# Refining an antibody Fv against a GIY-YIG nuclease family protein

The target is a GIY-YIG nuclease family protein from a Betaproteobacteria bacterium.

Target sequence (residues cited without a prefix): MAHLSTRALAARARAAKRWYVYLILCRRGAIYTGIARNVAVRYAQHVAGTGARYTHANPPSCLLVKFACLNQSEASRMEAAIKRLAASDKRKLVDKTGATVRKLLFG

Starting Fv (heavy chain H: and light chain L:, each numbered sequentially): VH: EVQLVESGGGLVQPGGSLRLSCAASGFTIRFYNMHWVRQAPGKGLEWVAYIDGLANIKYYADSVKGRFTISADTSKNTAYLQMNSLRAEDTAVYYCARANDKNDDFYIAYWGQGTLVTVSS VL: DIQMTQSPSSLSASVGDRVTITCRASQSIDSYLAWYQQKPGKAPKLLIYSASSLQSGVPSRFSGSRSGTDFTLTISSLQPEDFATYYCQQYDSSSYTFGQGTKVEIK

Here is the predicted structure of the unmutated complex.
């Protein structure tokens, strides 16, 4: 069994706390924005109809993109900012990096 | 200004194939739902297919499933309808259309002028 | 696929008449219904979306309403330029089905 340094353990702890902002394409072309630590698990909940009221009423078609965030606070800020965008502007985020998205939203 | 220009219509024999094109301008098709709607001479409108270019998700009317393929080429800003195993009842004017993208309400809002497809012996 | 049953197939009316056209959906479609006008040789024109929302530039004599799965297009005072065929279309499901159409002829 390999021993991990204190620095390596701290890096693993930071990675385990990472949050993501994600976009889901839903029925009729709508975009759902959410945050999670484990996007795959959260997406499965949305597919099962147990994730959110919105995605229960508007079933997911696919997971479009996720952006890594430092913590839950940053993820919440990004989520709120993305939710204020028009549908076409949300769709344009799919082709962008998280760094570019932060610049577009927060300047 | 949003513009949709269909092309590629013509006369084709039953069992033949044809590819329709829809050249779009004023917007980038990758970010919108693109539709094909047809109208047989003297008949009503029939929805045929749409593509969500963002996820490359495609939907078809039962009457064309397995025979028609909708696609989009972002580099050419053009949507396509590949029509195979054509039948006389596929004779129609084919319209390209784009859905609205505001307020998460995706009704068809923009129409091209149409291109005529005639399937005849 | 959701079937849209439109009635009547045709009607004749005088200028100034109140005209009512109905569509029935084969299942609930919420308010995801649009109305189109089509004149001979031309592409369809959007009149109403979301069952009752008037498209920009469309005269206020056009209105739409919903009662359950029954939808109504009303022209409050028919004008000569309203000679056309009218179609309902559901956009709740992925299939975007049209009604059969109603031809309005002006006497």
């Amino acid at each position: 069994m390999a021993h991990l340094s204190t620095r390596a353990l701290a890096a693993r702890a930071r990675a385990a706390k990472r949050w993501y902002v994600y976009l889901i394409l839903c029925r009729r072309g709508a975009i759902y924005t959410g945050i999670a630590r484990n996007v795959a698990v959260r997406y499965a909940q949305h597919v099962a109809g147990t994730g959110a009221r919105y995605t229960h009423a508007n079933p997911p078609s696919c997971l479009l993109v996720k952006f890594a965030c430092l913590n839950q606070s940053e993820a919440s800020r990004m989520e709120a900012a993305i939710k204020r965008l028009a549908a076409s502007d949300k769709r344009k985020l799919v082709d962008k990096t998280g760094a570019t998205v932060r610049k577009l939203l927060f300047g | 200004e949003v513009q949709l220009v269909e092309s590629g219509g013509g006369l084709v024999q039953p069992g033949g194939s044809l590819r329709l094109s829809c050249a779009a301008s004023g917007f980038t098709i990758r970010f919108y739902n693109m539709h094909w709607v047809r109208q047989a001479p003297g008949k009503g409108l029939e929805w045929v297919a749409y593509i969500d270019g963002l996820a490359n998700i495609k939907y078809y009317a039962d009457s064309v499933k397995g025979r028609f393929t909708i696609s989009a080429d972002t580099s050419k800003n053009t949507a396509y309808l590949q029509m195979n195993s054509l039948r006389a009842e596929d004779t129609a004017v084919y319209y390209c259309a784009r859905a609205n993208d505001k307020n998460d309400d995706f009704y068809i809002a923009y129409w091209g002028q149409g291109t005529l497809v005639t399937v005849s012996s | 696929d959701i079937q849209m049953t439109q009635s009547p197939s045709s009607l004749s009316a005088s200028v100034g008449d109140r005209v009512t056209i109905t569509c029935r959906a084969s299942q609930s479609i919420d308010s995801y219904l649009a109305w189109y006008q089509q004149k001979p040789g031309k592409a369809p024109k959007l009149l109403i979306y979301s069952a009752s929302s008037l498209q920009s530039g469309v005269p206020s004599r056009f209105s739409g309403s919903r009662s359950g799965t029954d939808f109504t297009l009303t022209i409050s005072s028919l004008q000569p330029e309203d000679f056309a065929t009218y179609y309902c279309q559901q956009y709740d499901s992925s299939s975007y089905t049209f009604g059969q159409g109603t031809k309005v002829e002006i006497k």

All structures and binding outcomes described here are computed predictions rather than measurements.

## 1. Candidate L:Asp92Thr

In simulations of the complex, the L:Asp92Thr variant binds less favorably than the template, meaning the best design so far, which here is the starting Fv.

L:Asp92, in CDR-L3, forms salt bridges with the target's Arg27 and Arg28, along with hydrogen bonds involving backbone atoms. Threonine can still hydrogen bond, but it has no charge to offer these arginines. The variant cannot be placed reliably on the target, so its new contacts are unknown. The lost charge pairing is the likely cause, and the aspartate stays.

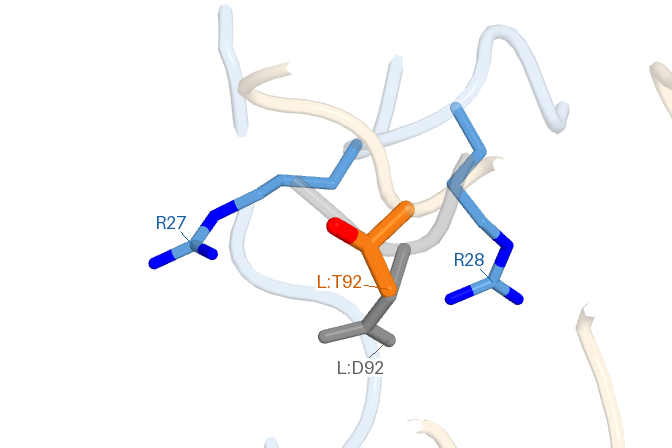
L:Asp92Thr beside Arg27 and Arg28, with the old side chain in gray, the new one in orange and target residues in blue. Throughout, dashed lines are the polar contacts of just the one model drawn; the text goes by what most predictions agree on, which may be fewer bonds.

## 2. Candidate H:Phe31Glu

The H:Phe31Glu variant looks, by prediction, like a worse binder than the template.

H:Phe31, in CDR-H1, rests against Arg91 and Lys92 on a target helix. A glutamate might seem a natural partner for basic residues, but arginine and lysine also have long hydrocarbon stems that suit an aromatic ring. Glutamate gives up that broad surface and brings a negative charge near the target's Asp95. Either could contribute, though no dependable model of the complex emerges to show which. The phenylalanine is kept.

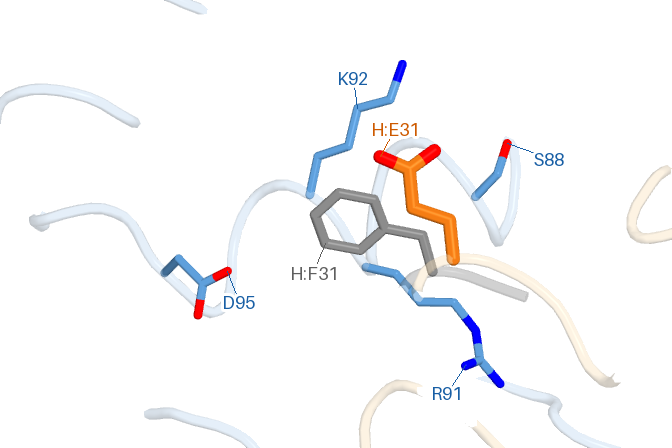
H:Phe31Glu with target residues Ser88, Arg91, Lys92 and Asp95.

## 3. Candidate H:Ala55Ser

H:Ala55Ser yields a binder that is predicted to grip the target about as firmly as the template does.

H:Ala55, in CDR-H2, only grazes the target's strand residues Leu25, Cys62 and Leu64. Serine remains in faint contact with Leu25 and Cys62, and its hydroxyl finds no hydrogen-bond partner on the target. Such a marginal position seems to accept either small side chain. The template is unchanged.

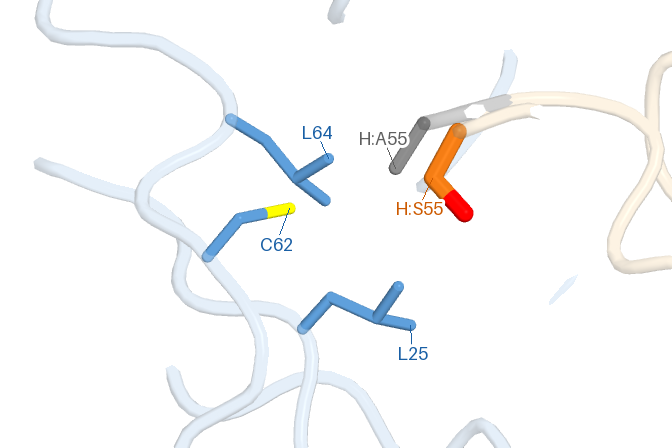
H:Ala55Ser with target residues Leu25, Cys62 and Leu64.

## 4. Candidate H:Arg30Phe

When modelled with the target, the H:Arg30Phe variant binds less favorably than the template.

H:Arg30, in CDR-H1, makes a salt bridge with Asp95, an acidic residue on an otherwise rather basic target helix. A phenyl ring can supply neither the positive charge nor the hydrogen-bond donors that a carboxylate favors. The variant's position on the target is uncertain, but the result suggests that this ion pair is worth having. The arginine remains.

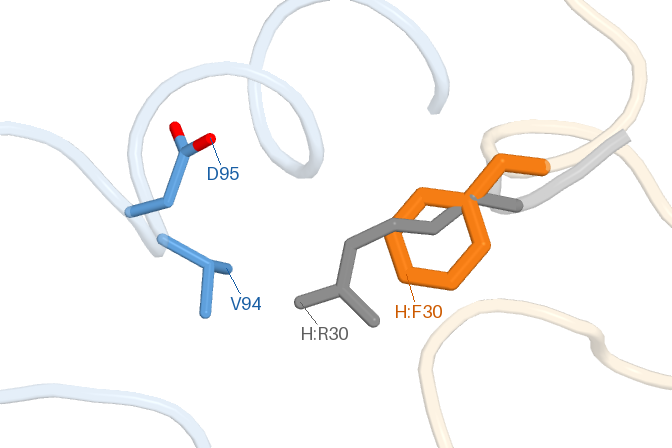
H:Arg30Phe with target residues Val94 and Asp95.

## 5. Candidate L:Tyr91Ile

The L:Tyr91Ile variant looks like a better binder than the template in the predictions.

Both the old tyrosine and the new isoleucine, in CDR-L3, merely brush the target's Arg28, so the contacts do not explain the gain. A smaller, branched side chain might help the loop settle and present the neighboring L:Asp92, but that is conjecture. L:Ile91 is carried forward in the new template.

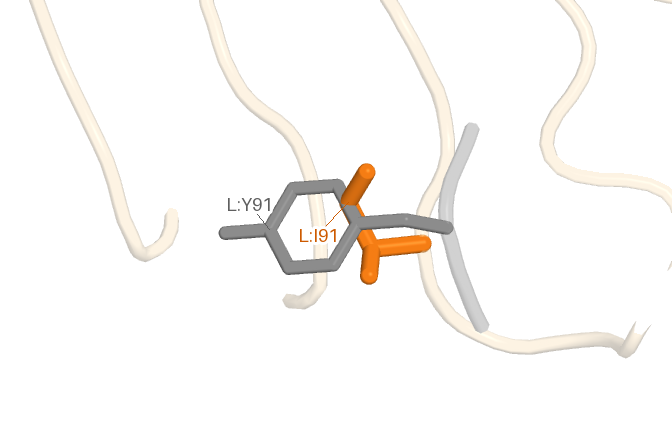
L:Tyr91Ile, with no target residue near enough to be drawn.

## 6. Candidate H:Tyr32Glu

H:Tyr32Glu produces a binder expected to hold the target less firmly than the template.

The ring of H:Tyr32, in CDR-H1, lies against Ser88 of the target helix, whereas glutamate makes no lasting contact with the target. The effect spreads to CDR-H3, where H:Phe106 picks up contact with Ala87 and Arg91 and loses it with Arg28. Those new contacts apparently fail to make up for the missing ring, and the tyrosine is retained.

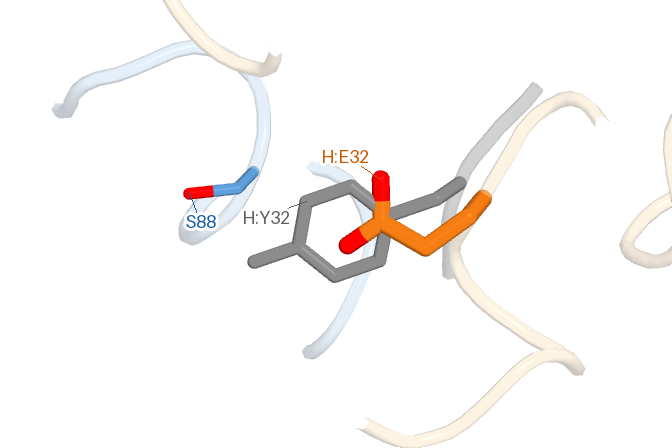
H:Tyr32Glu with target residue Ser88.

## 7. Candidate H:Asp101Asn with H:Asn103Val

In simulations, the variant carrying both H:Asp101Asn and H:Asn103Val binds far less favorably than the template.

Both positions are in CDR-H3. In the template, H:Asp101 sits against the target's Ser88, and H:Asn103 hydrogen bonds to the backbone of Ala87. The first replacement removes a charge while keeping the shape, and the second removes a side chain's ability to hydrogen bond. No trustworthy binding arrangement results. Polar recognition of this end of the helix may be disrupted, but the loss cannot be assigned to either replacement alone. Neither is adopted.

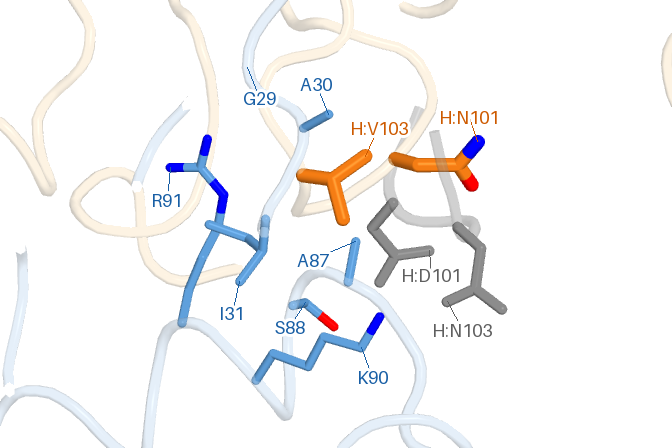
H:Asp101Asn and H:Asn103Val laid onto the template's pose, with target residues including Ala87, Ser88, Lys90 and Arg91.

## 8. Candidate H:Leu54Asp

The H:Leu54Asp variant is predicted to be a much worse binder than the template.

H:Leu54, in CDR-H2, nestles against the target's Leu64, Val94 and Arg91, where a strand meets the helix. This is a largely hydrophobic patch, well matched to leucine. Aspartate is shorter and must shed tightly held water to enter such a site, a cost that the nearby Arg91 apparently cannot repay. This is an inference, since the variant has no well-defined placement. The leucine stays.

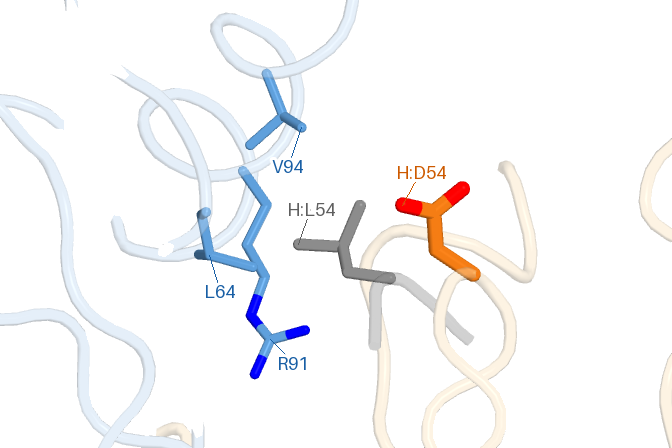
H:Leu54Asp laid onto the template's pose, with target residues Leu64, Arg91 and Val94.

## 9. Candidate H:Phe31Tyr

H:Phe31Tyr yields a binder that is computed to grip the target more firmly than the template.

In the current template, H:Phe31 lies along the target's Arg91, Lys92 and Asp95. Tyrosine preserves all of that packing and adds a hydrogen bond to Asp95. Elsewhere, H:Asp104 gains a salt bridge with Lys90, which may also contribute. Taken with the glutamate in candidate 2, this suggests that the site favors an aromatic ring, and favors it more when it carries a donor for the aspartate. H:Tyr31 joins L:Ile91 in the template.

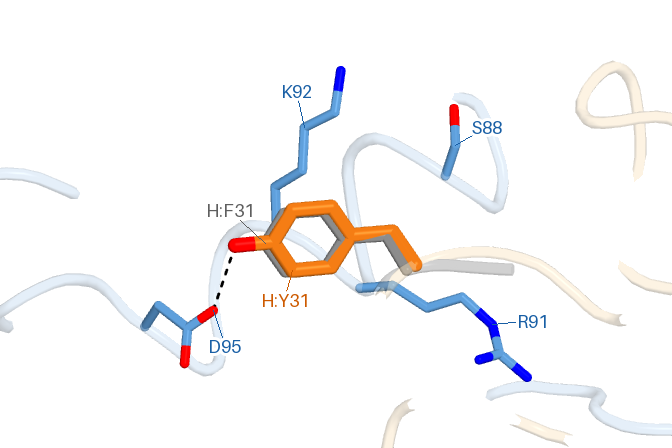
H:Phe31Tyr with target residues Ser88, Arg91, Lys92 and Asp95.

## 10. Candidate H:Leu54Asp on the updated template

Simulated with the target, this H:Leu54Asp variant binds far less favorably than the template, which now includes H:Tyr31.

Here the leucine contacts the target's Leu64 and Arg91, and the aspartate again leaves the complex without a reliable model. The improvement in CDR-H1 does not rescue it. Seeing the same result in a second background strengthens the inference that this spot calls for a nonpolar side chain. H:Leu54 is kept.

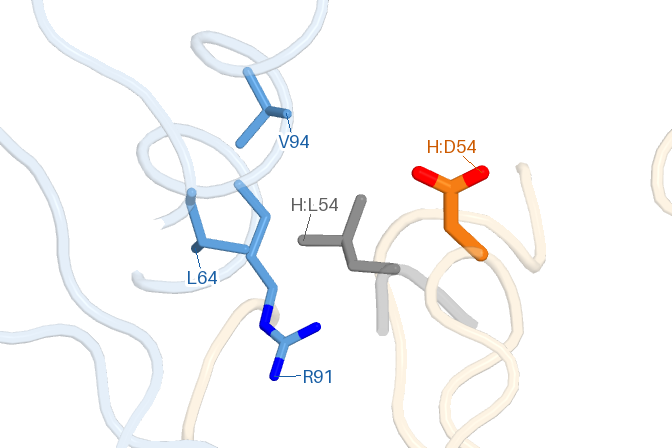
H:Leu54Asp laid onto the updated template's pose, with target residues Leu64, Arg91 and Val94.

## 11. Candidate H:Asn33Gln with L:Asp92Glu

The variant combining H:Asn33Gln and L:Asp92Glu looks, in the models, like a better binder than the template.

Each replacement lengthens a side chain by one methylene group while keeping its chemistry. H:Asn33, in CDR-H1, is only loosely in touch with the target's Arg28, Gly29 and Arg91, and glutamine just skims Arg28 and Gly29. L:Glu92 keeps the salt bridges and backbone hydrogen bonds to Arg27 and Arg28. Meanwhile, a hydrogen bond between the backbones of H:Asp101 and the target's Ala87 disappears.

These contacts offer no clear reason for the gain, and neither replacement can be credited separately. Still, the tolerance of glutamate, set against the threonine of candidate 1, fits a preference for negative charge at L:92. Both replacements enter the template.

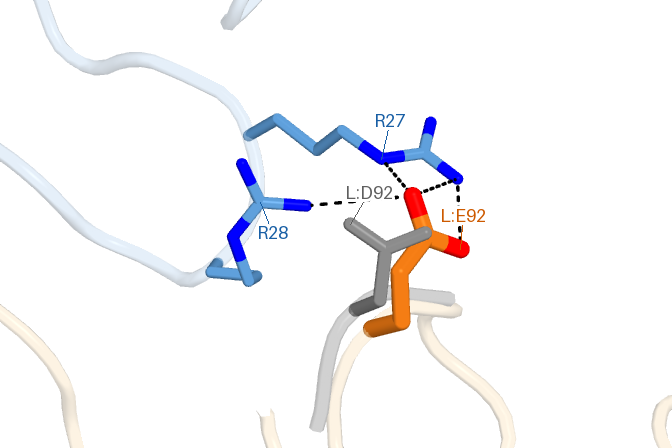
L:Asp92Glu with target residues Arg27 and Arg28.

## 12. Candidate H:Asp104Glu

H:Asp104Glu gives a binder expected to hold the target about as firmly as the template does.

H:Asp104, in CDR-H3, pairs with the target's Lys90. The longer glutamate loses that salt bridge and makes only glancing contact with the target's Tyr54. Since the outcome hardly moves, the bridge probably contributes little, as is common for ion pairs exposed to water. The template keeps its aspartate.

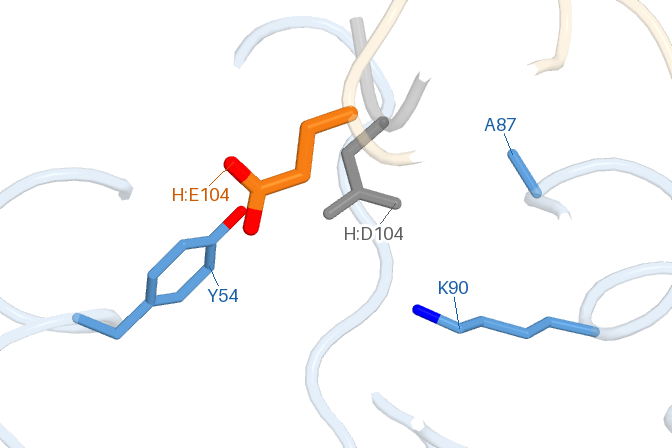
H:Asp104Glu with target residues Tyr54, Ala87 and Lys90.

## 13. Candidate H:Asp101Val

In the computed complex, the H:Asp101Val variant binds far less favorably than the template.

H:Asp101 both presses against the target's Ser88 and hydrogen bonds to it. Valine cannot make that side-chain bond and contacts Ala87 instead. The whole binder shifts on the target, and H:Phe106 loses its own contact with Ala87. This single replacement suggests that the aspartate helps fix the binder's orientation. It is consistent with candidate 7, although it does not show whether asparagine alone would be tolerated. H:Asp101 remains.

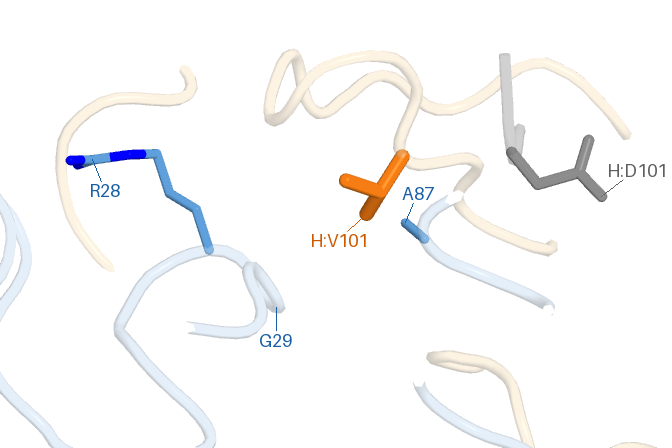
H:Asp101Val with the template laid onto the variant's pose, showing target residues Arg28, Gly29 and Ala87.

## 14. Candidate H:Phe106Glu

The H:Phe106Glu variant comes out of the prediction as a worse binder than the template.

H:Phe106, in CDR-H3, lies against the target's Gly29, Ala87 and Arg91. Glutamate contacts Arg28 and Gly29, forms a salt bridge with Arg91 and makes a backbone-to-backbone hydrogen bond with Arg28. In addition, H:Asp105 gains packing and a salt bridge with Arg28, and L:Ile91 closes in on the same arginine.

The contacts alone would suggest an improvement. One possible explanation for the loss is that another carboxylate is costly to bury in a loop already holding H:Asp101, H:Asp104 and H:Asp105. The replacement is not adopted.

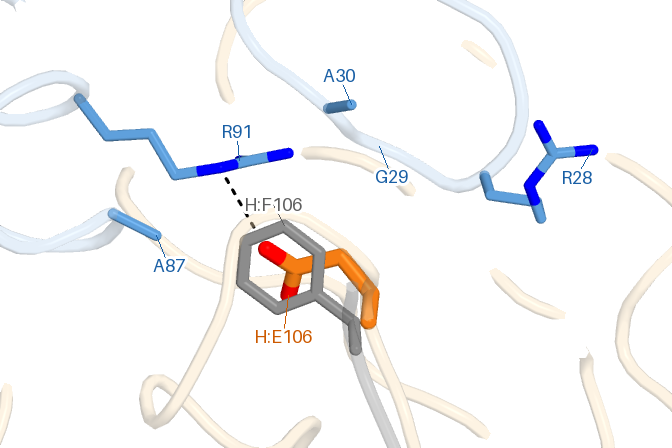
H:Phe106Glu with target residues Arg28, Gly29, Ala30, Ala87 and Arg91.

## 15. Candidate H:Phe106Gln

H:Phe106Gln yields a binder that is predicted to grip the target more firmly than the template.

Glutamine keeps the phenylalanine's contacts with Gly29 and Arg91, and trades the one with Ala87 for packing and a backbone-to-backbone hydrogen bond with Arg28. H:Asp105 again settles against Arg28 and forms a salt bridge, while H:Asp104 gains contact with Ala30. L:Glu92 gives up its backbone hydrogen bond to Arg28.

Glutamine and glutamate are nearly the same shape and bring similar new contacts with Arg28, yet their outcomes are opposite. The neutral amide plausibly allows the closer fit without the cost of burying a charge. H:Gln106 is carried forward.

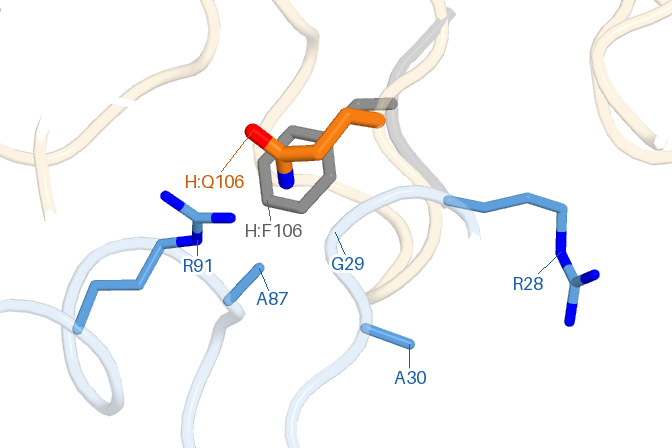
H:Phe106Gln with target residues Arg28, Gly29, Ala30, Ala87 and Arg91.

## What the predictions favor for this target

The best design overall is candidate 15, which carries H:Phe31Tyr, H:Asn33Gln, H:Phe106Gln, L:Tyr91Ile and L:Asp92Glu. It is predicted to bind far better than the starting Fv, and its interface is modelled with confidence.

Final Fv: VH: EVQLVESGGGLVQPGGSLRLSCAASGFTIRYYQMHWVRQAPGKGLEWVAYIDGLANIKYYADSVKGRFTISADTSKNTAYLQMNSLRAEDTAVYYCARANDKNDDQYIAYWGQGTLVTVSS VL: DIQMTQSPSSLSASVGDRVTITCRASQSIDSYLAWYQQKPGKAPKLLIYSASSLQSGVPSRFSGSRSGTDFTLTISSLQPEDFATYYCQQIESSSYTFGQGTKVEIK

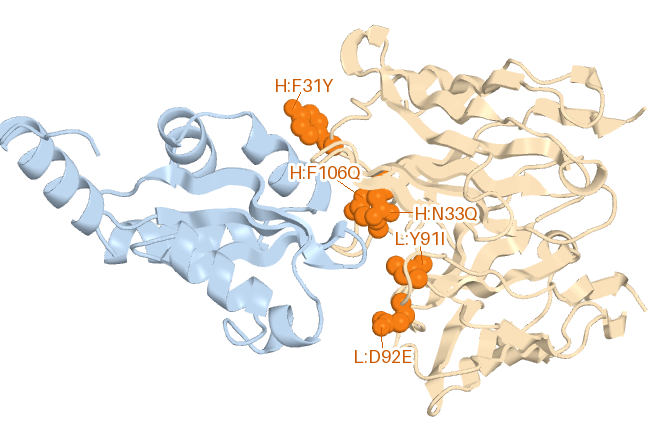
The whole final complex, with the target in pale blue, the binder in pale orange and the side chains that differ from the start as orange spheres.

Along the target helix from Ala87 to Asp95, the predictions favor a positive charge at H:30 to pair with Asp95, and a tyrosine at H:31 to cover Arg91 and Lys92 while hydrogen bonding to Asp95. Ser88 is best served by a ring at H:32 and a hydrogen-bonding aspartate at H:101. The adjoining patch of Leu64 and Val94 favors a hydrophobic residue at H:54. Nearby, H:Asp52 contacts Leu25 and pairs with Arg91, though no candidate tests it.

At Arg27 and Arg28, the predictions favor an acid at L:92, and a neutral glutamine at H:106 does better than either phenylalanine or glutamate. H:Asp105, L:Tyr32 and L:Ile91 complete the surroundings of Arg28. H:55 and H:104 appear to tolerate conservative replacements.

The main thing to avoid is adding acids simply because the target surface is basic: they are predicted to weaken binding at H:31, H:32, H:54 and H:106. Stripping the established charges from H:30, H:101 or L:92 is also disfavored in the replacements tried. The models favor keeping those charged partners in place, with aromatic, hydrophobic or neutral side chains packed between them.